# Mutating a minibinder against a serine hydrolase domain-containing protein

The target is a serine hydrolase domain-containing protein from Actinomycetes.

Target sequence: MDAINVLALHGYHGSAQILRRQLHPVAAALPATINLTYVDAPSLSRGDFGWWHEGFSGWERTRDWVIDLAARQHFHGVIGFSQGAALAGLLTAVQETAPDPGAEEAGRRLGFGFAVMIGGFTSDAPQHGQLFTRPLTTASLHVTGAADSIVPMRDSLRLADRFADPVVLRHGGGHVIPADREVVGRIVDFVSGQAASRLGASARSGGRGDA

Starting binder: SENEAIVEVLEKILDGEEPPKEALEKASKFAVKRIKAAIEAGLYDENSKKALEKIIKNPRKAIEFAAFAAVQEKDDKEFAELVKELLRKKGIYI

Predicted starting complex, target first:
């Protein structure tokens, strides 16, 4: 049975280690054939725990770094929390949108079949405007907390609106990766269903969207 | 309190204001104390420790890291809630 690799992207001032702890309930419930690969932002060696800073400073370096990583290891999906979820949204836009010929070819190397965005937000920055001119077709799960005071539900829903067929999962908590069994189970079900689709396993149970 | 000292200085930093020197030094001391405690508790791997050694030498970075890391972790709910309220007030995402 082939393994499914999912890139895991931490939040601002997070790390691979922190995200591993935060995602543990999800990771523990995933089938053994689905692996999460946790990475530190490339700026970590400079004492900086972020994918970008104010005004999306550093965004292009991060984008190119992830593209290079994906060229060395195929990732069937991506999961991100907070700034990492915003990064997942931007990367899915990069893989589907061609702002220029060189960027288009490089972006296609990302190859994500699905994206899970927990507490995510979209970008209205001018340098990202070309990325969001058409609905994104990558399968997406958007997890948002009703009590999230950092990234309000309305802002996560704006990110979801960038996608053609988003799945939205609401929970009663705040700015957290939910650990509640029901919510974790729904995240695991989405990832497992997308993993089965990506391996060419027939959708005989074809109701991945059957809620 | 130590938490309030950090949050007060962080607010000035986020507003683009220069914090009073004494307040900055005091808040930085508290922030470094939190970072070192987390390192001793085994919360960070070797690469993160190396990055944190650079961060603790920069008062503003130490204050930002301590505050934003508290929001990412649930170790100190009271501190995290103070920081979350500040971030909400400023419209800052993390």
């Amino acid at each position: 049975m082939d393994a499914i690799n999912v890139l895991a992207l931490h939040g601002y001032h997070g790390s691979a280690q922190i995200l591993r702890r935060q995602l543990h309930p999800v990771a523990a419930a995933l089938p053994a054939t689905i692996n999460l690969t946790y990475v530190d932002a490339p700026s970590l060696s400079r004492g900086d725990f972020g994918w970008w800073h104010e005004g999306f400073s550093g965004w292009e370096r991060t984008r190119d770094w992830v593209i290079d990583l994906a060229a060395r290891q195929h990732f069937h999906g991506v999961i991100g929390f907070s700034q990492g979820a915003a990064l997942a949204g931007l990367l899915t836009a990069v893989q589907e949108t061609a702002p220029d010929p060189g960027a288009e070819e490089a972006g296609r190397r990302l190859g994500f079949g699905f994206a899970v965005m927990i507490g995510g937000f979209t970008s209205d920055a001018p340098q990202h405007g070309q990325l969001f001119t058409r609905p994104l077709t990558t399968a997406s799960l958007h997890v948002t907390g009703a009590a999230d005071s950092i990234v309000p539900m309305r802002d996560s829903l704006r990110l979801a609106d960038r996608f053609a067929d988003p799945v939205v999962l609401r929970h009663g908590g705040g700015h957290v990766i939910p650990a509640d069994r029901e919510v974790v189970g729904r995240i695991v079900d989405f990832v497992s269903g997308q993993a089965a689709s990506r391996l060419g396993a027939s959708a005989r149970s074809g109701g991945r969207g059957d809620a | 309190s130590e938490n309030e000292a950090i949050v007060e200085v962080l607010e000035k930093i986020l507003d683009g204001e220069e914090p009073p020197k004494e307040a900055l030094e005091k808040a930085s001391k508290f922030a470094v104390k939190r970072i070192k405690a987390a390192i001793e508790a085994g919360l960070y791997d070797e690469n993160s420790k190396k990055a944190l050694e650079k961060i603790i030498k920069n008062p503003r970075k130490a204050i930002e890291f301590a505050a934003f890391a508290a929001v990412q972790e649930k170790d100190d709910k009271e501190f995290a809630e103070l920081v979350k309220e500040l971030l909400r007030k400023k419209g800052i995402y993390i």

All structures and binding effects here are computed, not measured, and may be mistaken.

## F65L

What happens when binder Phe65, which rests against target His13 and Phe49, becomes leucine?

Predicted binding is weaker, so the starting design remains the parent, the best design so far. The variant cannot be placed reliably on the target. Leucine may be a poor substitute for a flat ring between two aromatic neighbours.

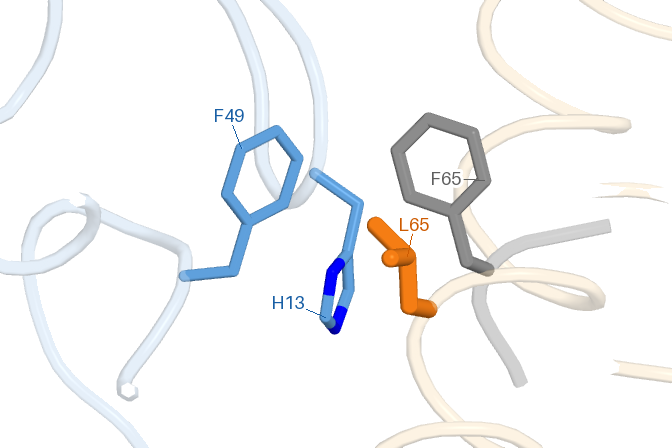
F65L beside target His13 and Phe49, with the old side chain gray, the new one orange and target residues blue. These views use one predicted model apiece and draw its polar contacts as dashes; the text counts only contacts that most of the models share.

## A51Y and Q72Y

Binder Ala51 touches target Leu44 and Phe49, while Gln72 hydrogen-bonds to the target's Tyr12 backbone and, through its own backbone, to Gln22. What if both become tyrosine?

The pair underperforms in silico and is dropped. No dependable bound structure emerges; either large ring could be crowding the interface.

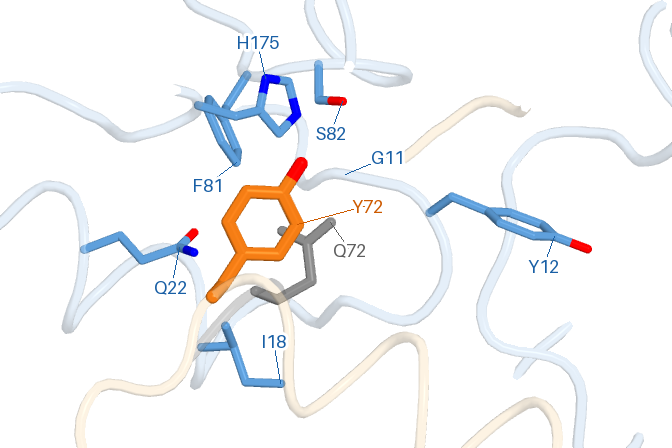
Q72Y, overlaid on the parent's pose, near target Gly11, Tyr12, Gln22 and Phe81.

## D45S and K84E

Binder Asp45 sits in a loop near target Asp40, and helical Lys84 touches target Ile150. How do serine and glutamate fare in their places?

Predicted binding is much stronger, and both mutations carry forward. Binder Ser45 hydrogen-bonds to target Asp40, while Glu84 keeps the Ile150 contact. Relieving repulsion between two negative charges is a plausible reason, though this step cannot separate the mutations.

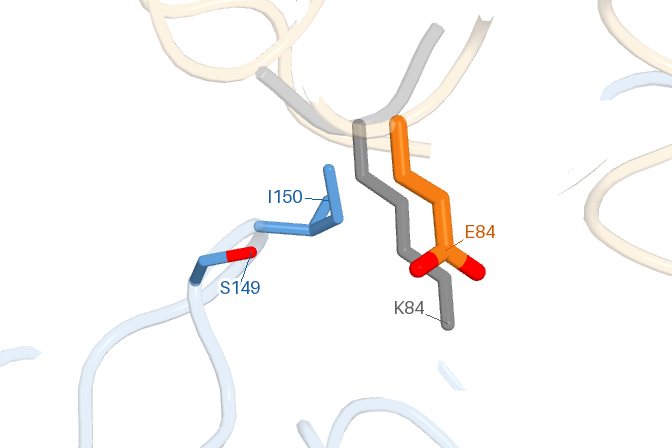
K84E beside target Ser149 and Ile150.

## F65W and E84I

What if binder Phe65, against target His13 and Phe49, grows to tryptophan, while Glu84, against target Ile150, becomes isoleucine?

The predicted effect is strongly negative, and the parent stays. Both positions keep their partners and Trp65 adds target Leu44, but binder Leu52 loses target Phe49. The larger ring may disturb neighbouring packing.

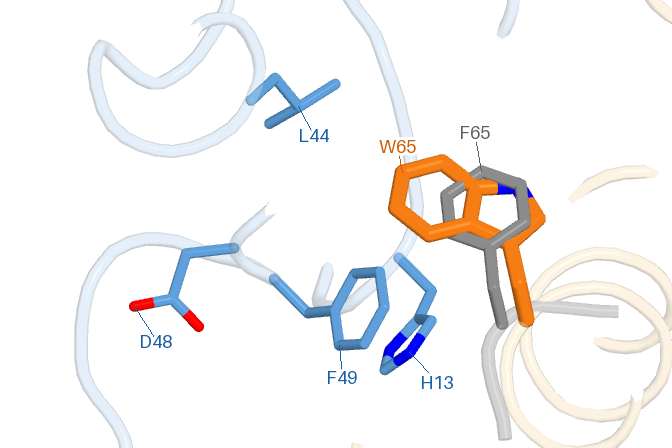
F65W among target His13, Leu44, Asp48 and Phe49.

## E73N and E84K

Binder Glu73 touches target Ile18 and hydrogen-bonds through its backbone to Arg21; Glu84 meets target Ile150. What follows from asparagine at 73 and lysine at 84?

This step is predicted to weaken binding and is discarded. Asn73 only grazes target Ile18 and Gln22, and Lys84 has no consistent partner. Hydrogen bonds to target Asp40 and Tyr12 also disappear, suggesting a wider shift in fit.

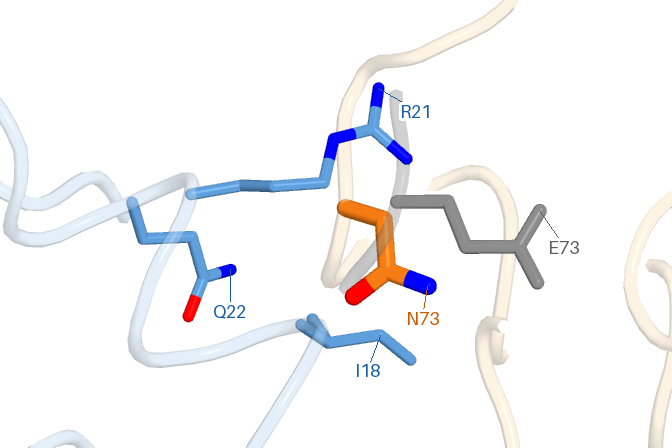
E73N near target Ile18, Arg21 and Gln22.

## I94M

The binder's last residue, Ile94, lies against target Tyr12, and its backbone hydrogen-bonds to Tyr12 and Ser82. What does methionine do here?

It is predicted to be helpful and joins the parent. Met94 retains those interactions, adding contact with target Ile150 and a backbone hydrogen bond with Gln83. Its flexible, unbranched side chain probably fits this space more easily.

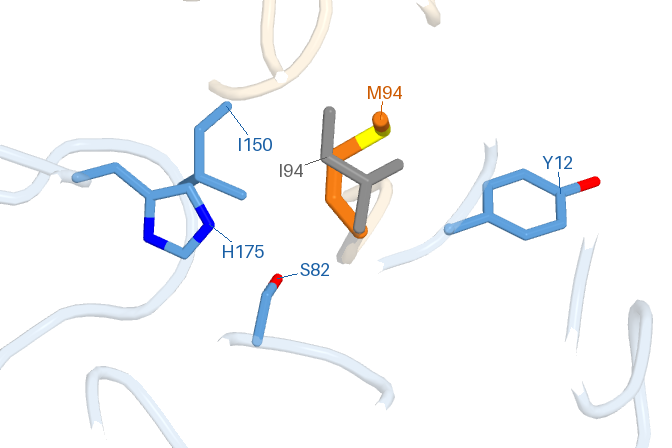
I94M among target Tyr12, Ser82, Ile150 and His175.

## N47M and R88Y

Binder Asn47 brushes target Ser45, and Arg88 leans on target Ser149. How do methionine and tyrosine compare at these helical positions?

Predicted binding is weaker, so neither is kept. Met47 finds no lasting contact, and Tyr88 simply retains Ser149. The added hydrophobic surface seems to find nothing new to cover.

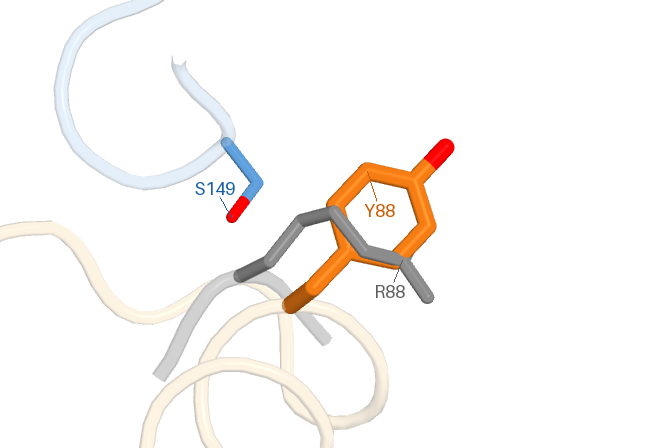
R88Y beside target Ser149.

## N47S and Q72E

Binder Asn47 skims target Ser45. Gln72 lies against target Gly11, Tyr12 and Gly14, with hydrogen bonds to Tyr12 and Gln22. What if they become serine and glutamate, respectively?

The variant outperforms the parent in silico and replaces it. Ser47 remains peripheral. Glu72 hydrogen-bonds to the target's Gly11 backbone and newly contacts His13 and Phe81. Elsewhere, binder Tyr93 trades target Phe121 for Ile150 and Pro152, and binder Asp75 loses a salt bridge to target Arg21. A carboxylate accepts hydrogen bonds well from backbone NH groups, which may explain the gain, although Ser47 could contribute.

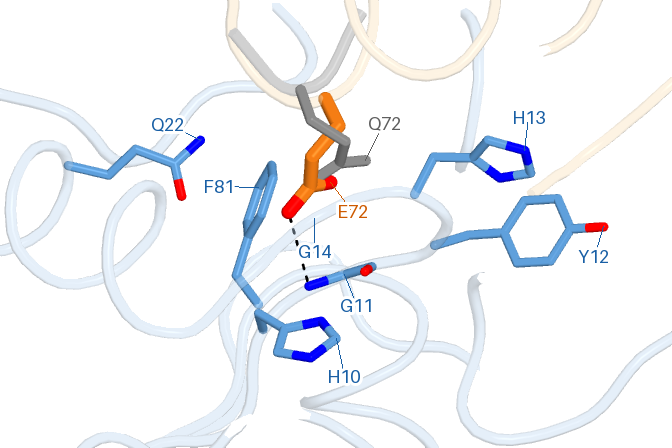
Q72E beside target His10 through Gly14, Gln22 and Phe81.

## S48L

Binder Ser48 sits on a helix in light contact with target Asp40, Leu44, Ser45 and Phe49. What is the effect of leucine?

It is predicted to be very harmful, and serine stays. Leu48 presses against target Phe49, while binder Glu72 loses its hydrogen bond to target Gly11 and other distant contacts rearrange. The extra bulk probably shifts the whole binder.

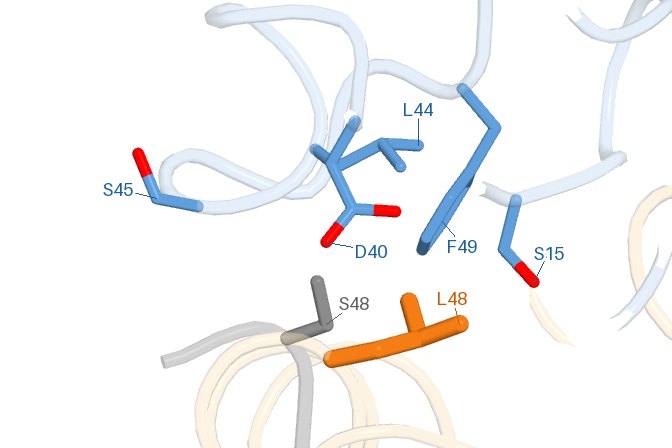
S48L near target Asp40, Leu44, Ser45 and Phe49.

## E84K and Y93P

Binder Glu84 touches target Ile150, and loop residue Tyr93 covers target Ile150 and Pro152. What happens with lysine at 84 and proline at 93?

Predicted binding is far weaker, leaving the parent unchanged. Lys84 still reaches Ile150, but Pro93 hardly does, and binder Glu72 loses its bond to target Gly11. Proline removes an aromatic surface and restricts the backbone; either effect, or the charge reversal at 84, could matter.

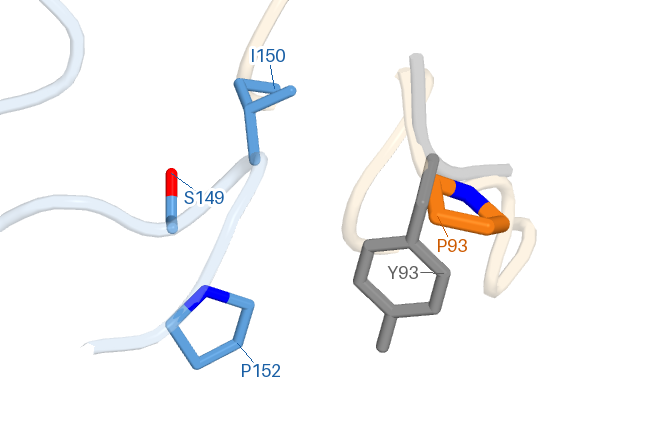
Y93P beside target Ser149, Ile150 and Pro152.

## S48I and F65V

Binder Ser48 lightly meets target Asp40, Leu44, Ser45 and Phe49, while Phe65 contacts target His13 and Phe49. How do branched isoleucine and valine perform there?

Together they underperform badly in silico and are set aside. Ile48 lies against Asp40 and Leu44, and Val65 keeps His13 but loses Phe49. There may be too much bulk at 48 and too little reach at 65.

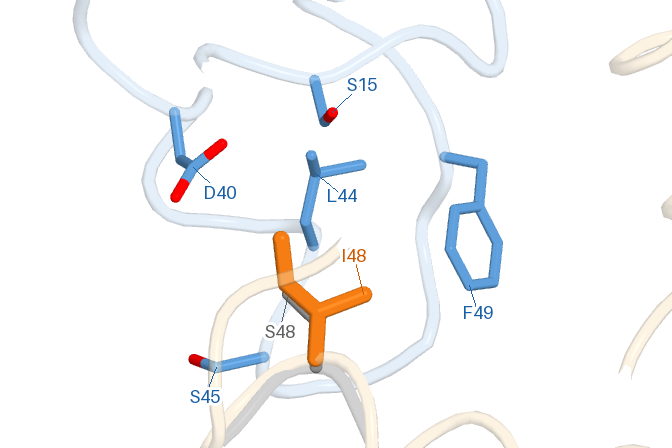
S48I near target Asp40, Leu44, Ser45 and Phe49.

## A69Q

Binder Ala69, a helical turn from Phe65, makes only glancing contact with target His13. What does glutamine change?

The mutation is predicted to strengthen binding and carries forward. Gln69 merely brushes target His13 and Ile18, while binder Tyr44 loses its contact with Ile18. These contacts do not explain the gain.

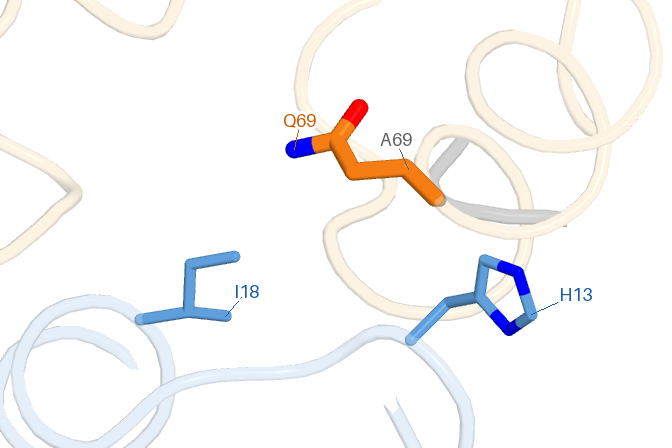
A69Q beside target His13 and Ile18.

## Y44A and E72D

Binder Tyr44 touches target Ser15. Glu72 hydrogen-bonds to target Gly11 and Gln22 and contacts His13, Gly14 and Phe81. What if they shorten to alanine and aspartate?

The predicted effect is sharply negative, so the parent stands. No trustworthy bound arrangement is found. Aspartate keeps the charge but may not reach the target backbone, and losing the tyrosine ring could also be costly.

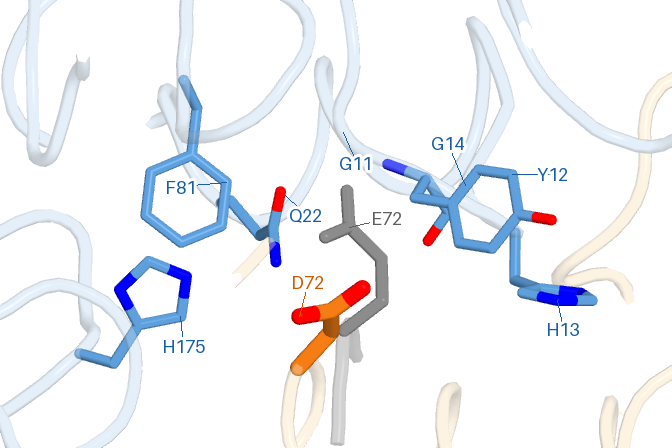
E72D near target Gly11 through Gly14, Gln22 and Phe81.

## F65T and K74T

Binder Phe65 meets target His13 and Phe49; loop residue Lys74 touches target Val176 and hydrogen-bonds to the His175 backbone. How does threonine fare at both?

This step is predicted to weaken binding greatly and is not retained. Thr65 scarcely reaches His13, and Thr74 has no stable partner. Threonine seems too short to replace either residue, though their shares of the loss are unknown.

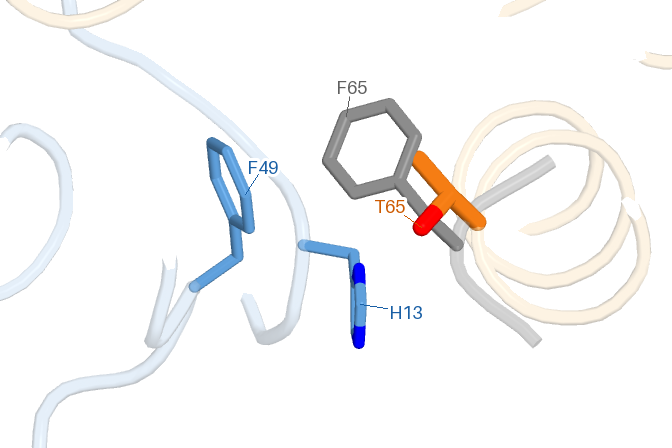
F65T beside target His13 and Phe49.

## A51E

In the current parent, binder Ala51 rests against target Ser45. What happens with glutamate at this helical position?

Predicted binding is weaker, and alanine remains. Glu51 extends contact to target Arg46 and Gly47, but no salt bridge appears. Fitting a larger, charged group here may cost more than the contacts return.

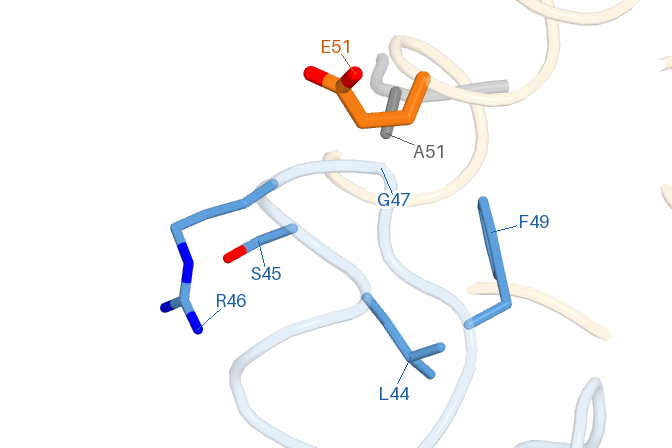
A51E near target Leu44 through Gly47 and Phe49.

## S48Y

What if binder Ser48, just within reach of target Asp40, Leu44, Ser45 and Phe49, becomes tyrosine?

The change is predicted to be highly harmful and is dropped. Tyr48 contacts target Asp40 and Leu44 and hydrogen-bonds to the target's Ala41 backbone. Taken with leucine and isoleucine, this suggests limited room, which a new hydrogen bond cannot offset.

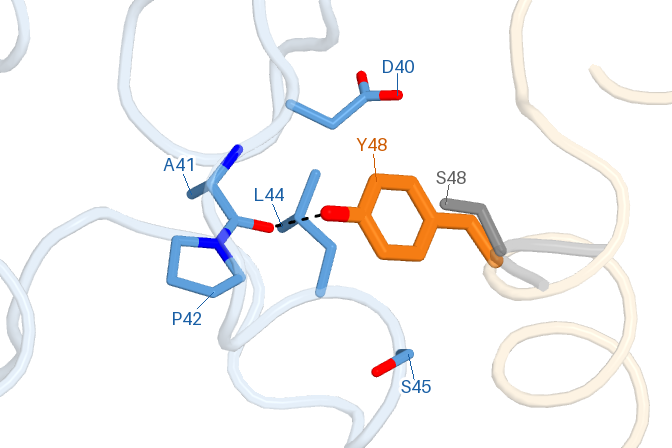
S48Y among target Asp40, Ala41, Pro42, Leu44 and Ser45.

## A51M

How does uncharged, flexible methionine compare with binder Ala51, which touches target Ser45?

It underperforms in silico, and the parent is kept. Met51 adds target Arg46, Gly47 and Phe49, so contacts alone do not explain the loss. With glutamate and the paired tyrosine mutation also disfavored, size is a likelier problem than charge.

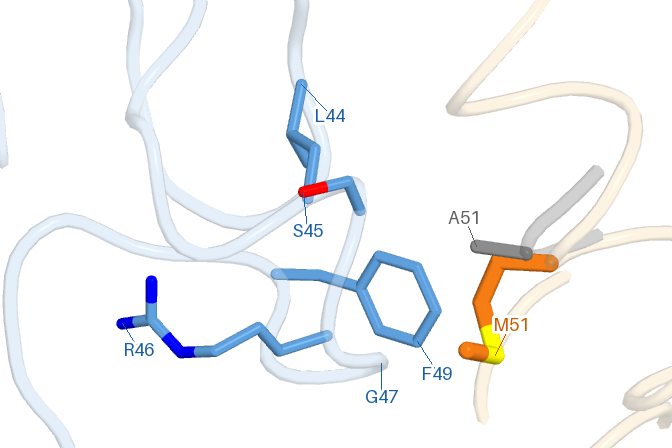
A51M near target Leu44 through Gly47 and Phe49.

## D45S, N47S, A69Q, Q72E, K84E and I94M

The best design overall carries these six mutations. Its predicted binding is much stronger than the starting binder's, and its interface is modelled with confidence.

Final binder: SENEAIVEVLEKILDGEEPPKEALEKASKFAVKRIKAAIEAGLYSESSKKALEKIIKNPRKAIEFAAFQAVEEKDDKEFAELVEELLRKKGIYM

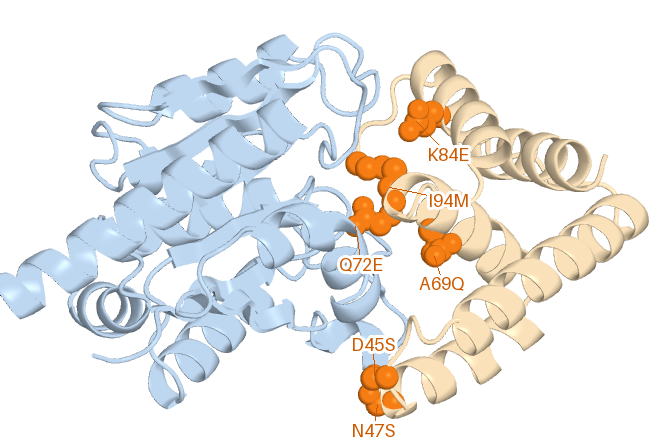
The final complex, with the target pale blue, the binder pale orange and mutated side chains as orange spheres.

## What this target wants

The predictions favor a binder helix presenting Phe65 to target His13 and Phe49, and Glu72 to the target backbone at Gly11. Glutamine is preferred to alanine at binder position 69, for unclear reasons. Near the binder's end, aromatic Tyr93 covers target Ile150 and Pro152, while flexible Met94 spans target Tyr12 and Ile150. Binder Leu52 and Ile55 add hydrophobic contact with target Phe49, though neither is varied.

Paired mutations lend more tentative support to a neutral, polar binder residue at 45 near target Asp40, along with binder Lys74 and Glu84.

The predictions argue against enlarging binder Ser48 or Ala51, replacing Phe65 and, less certainly, shortening Glu72 or putting proline at 93. At 48 and 51, small side chains are favored even when larger ones make closer or wider contact with the target.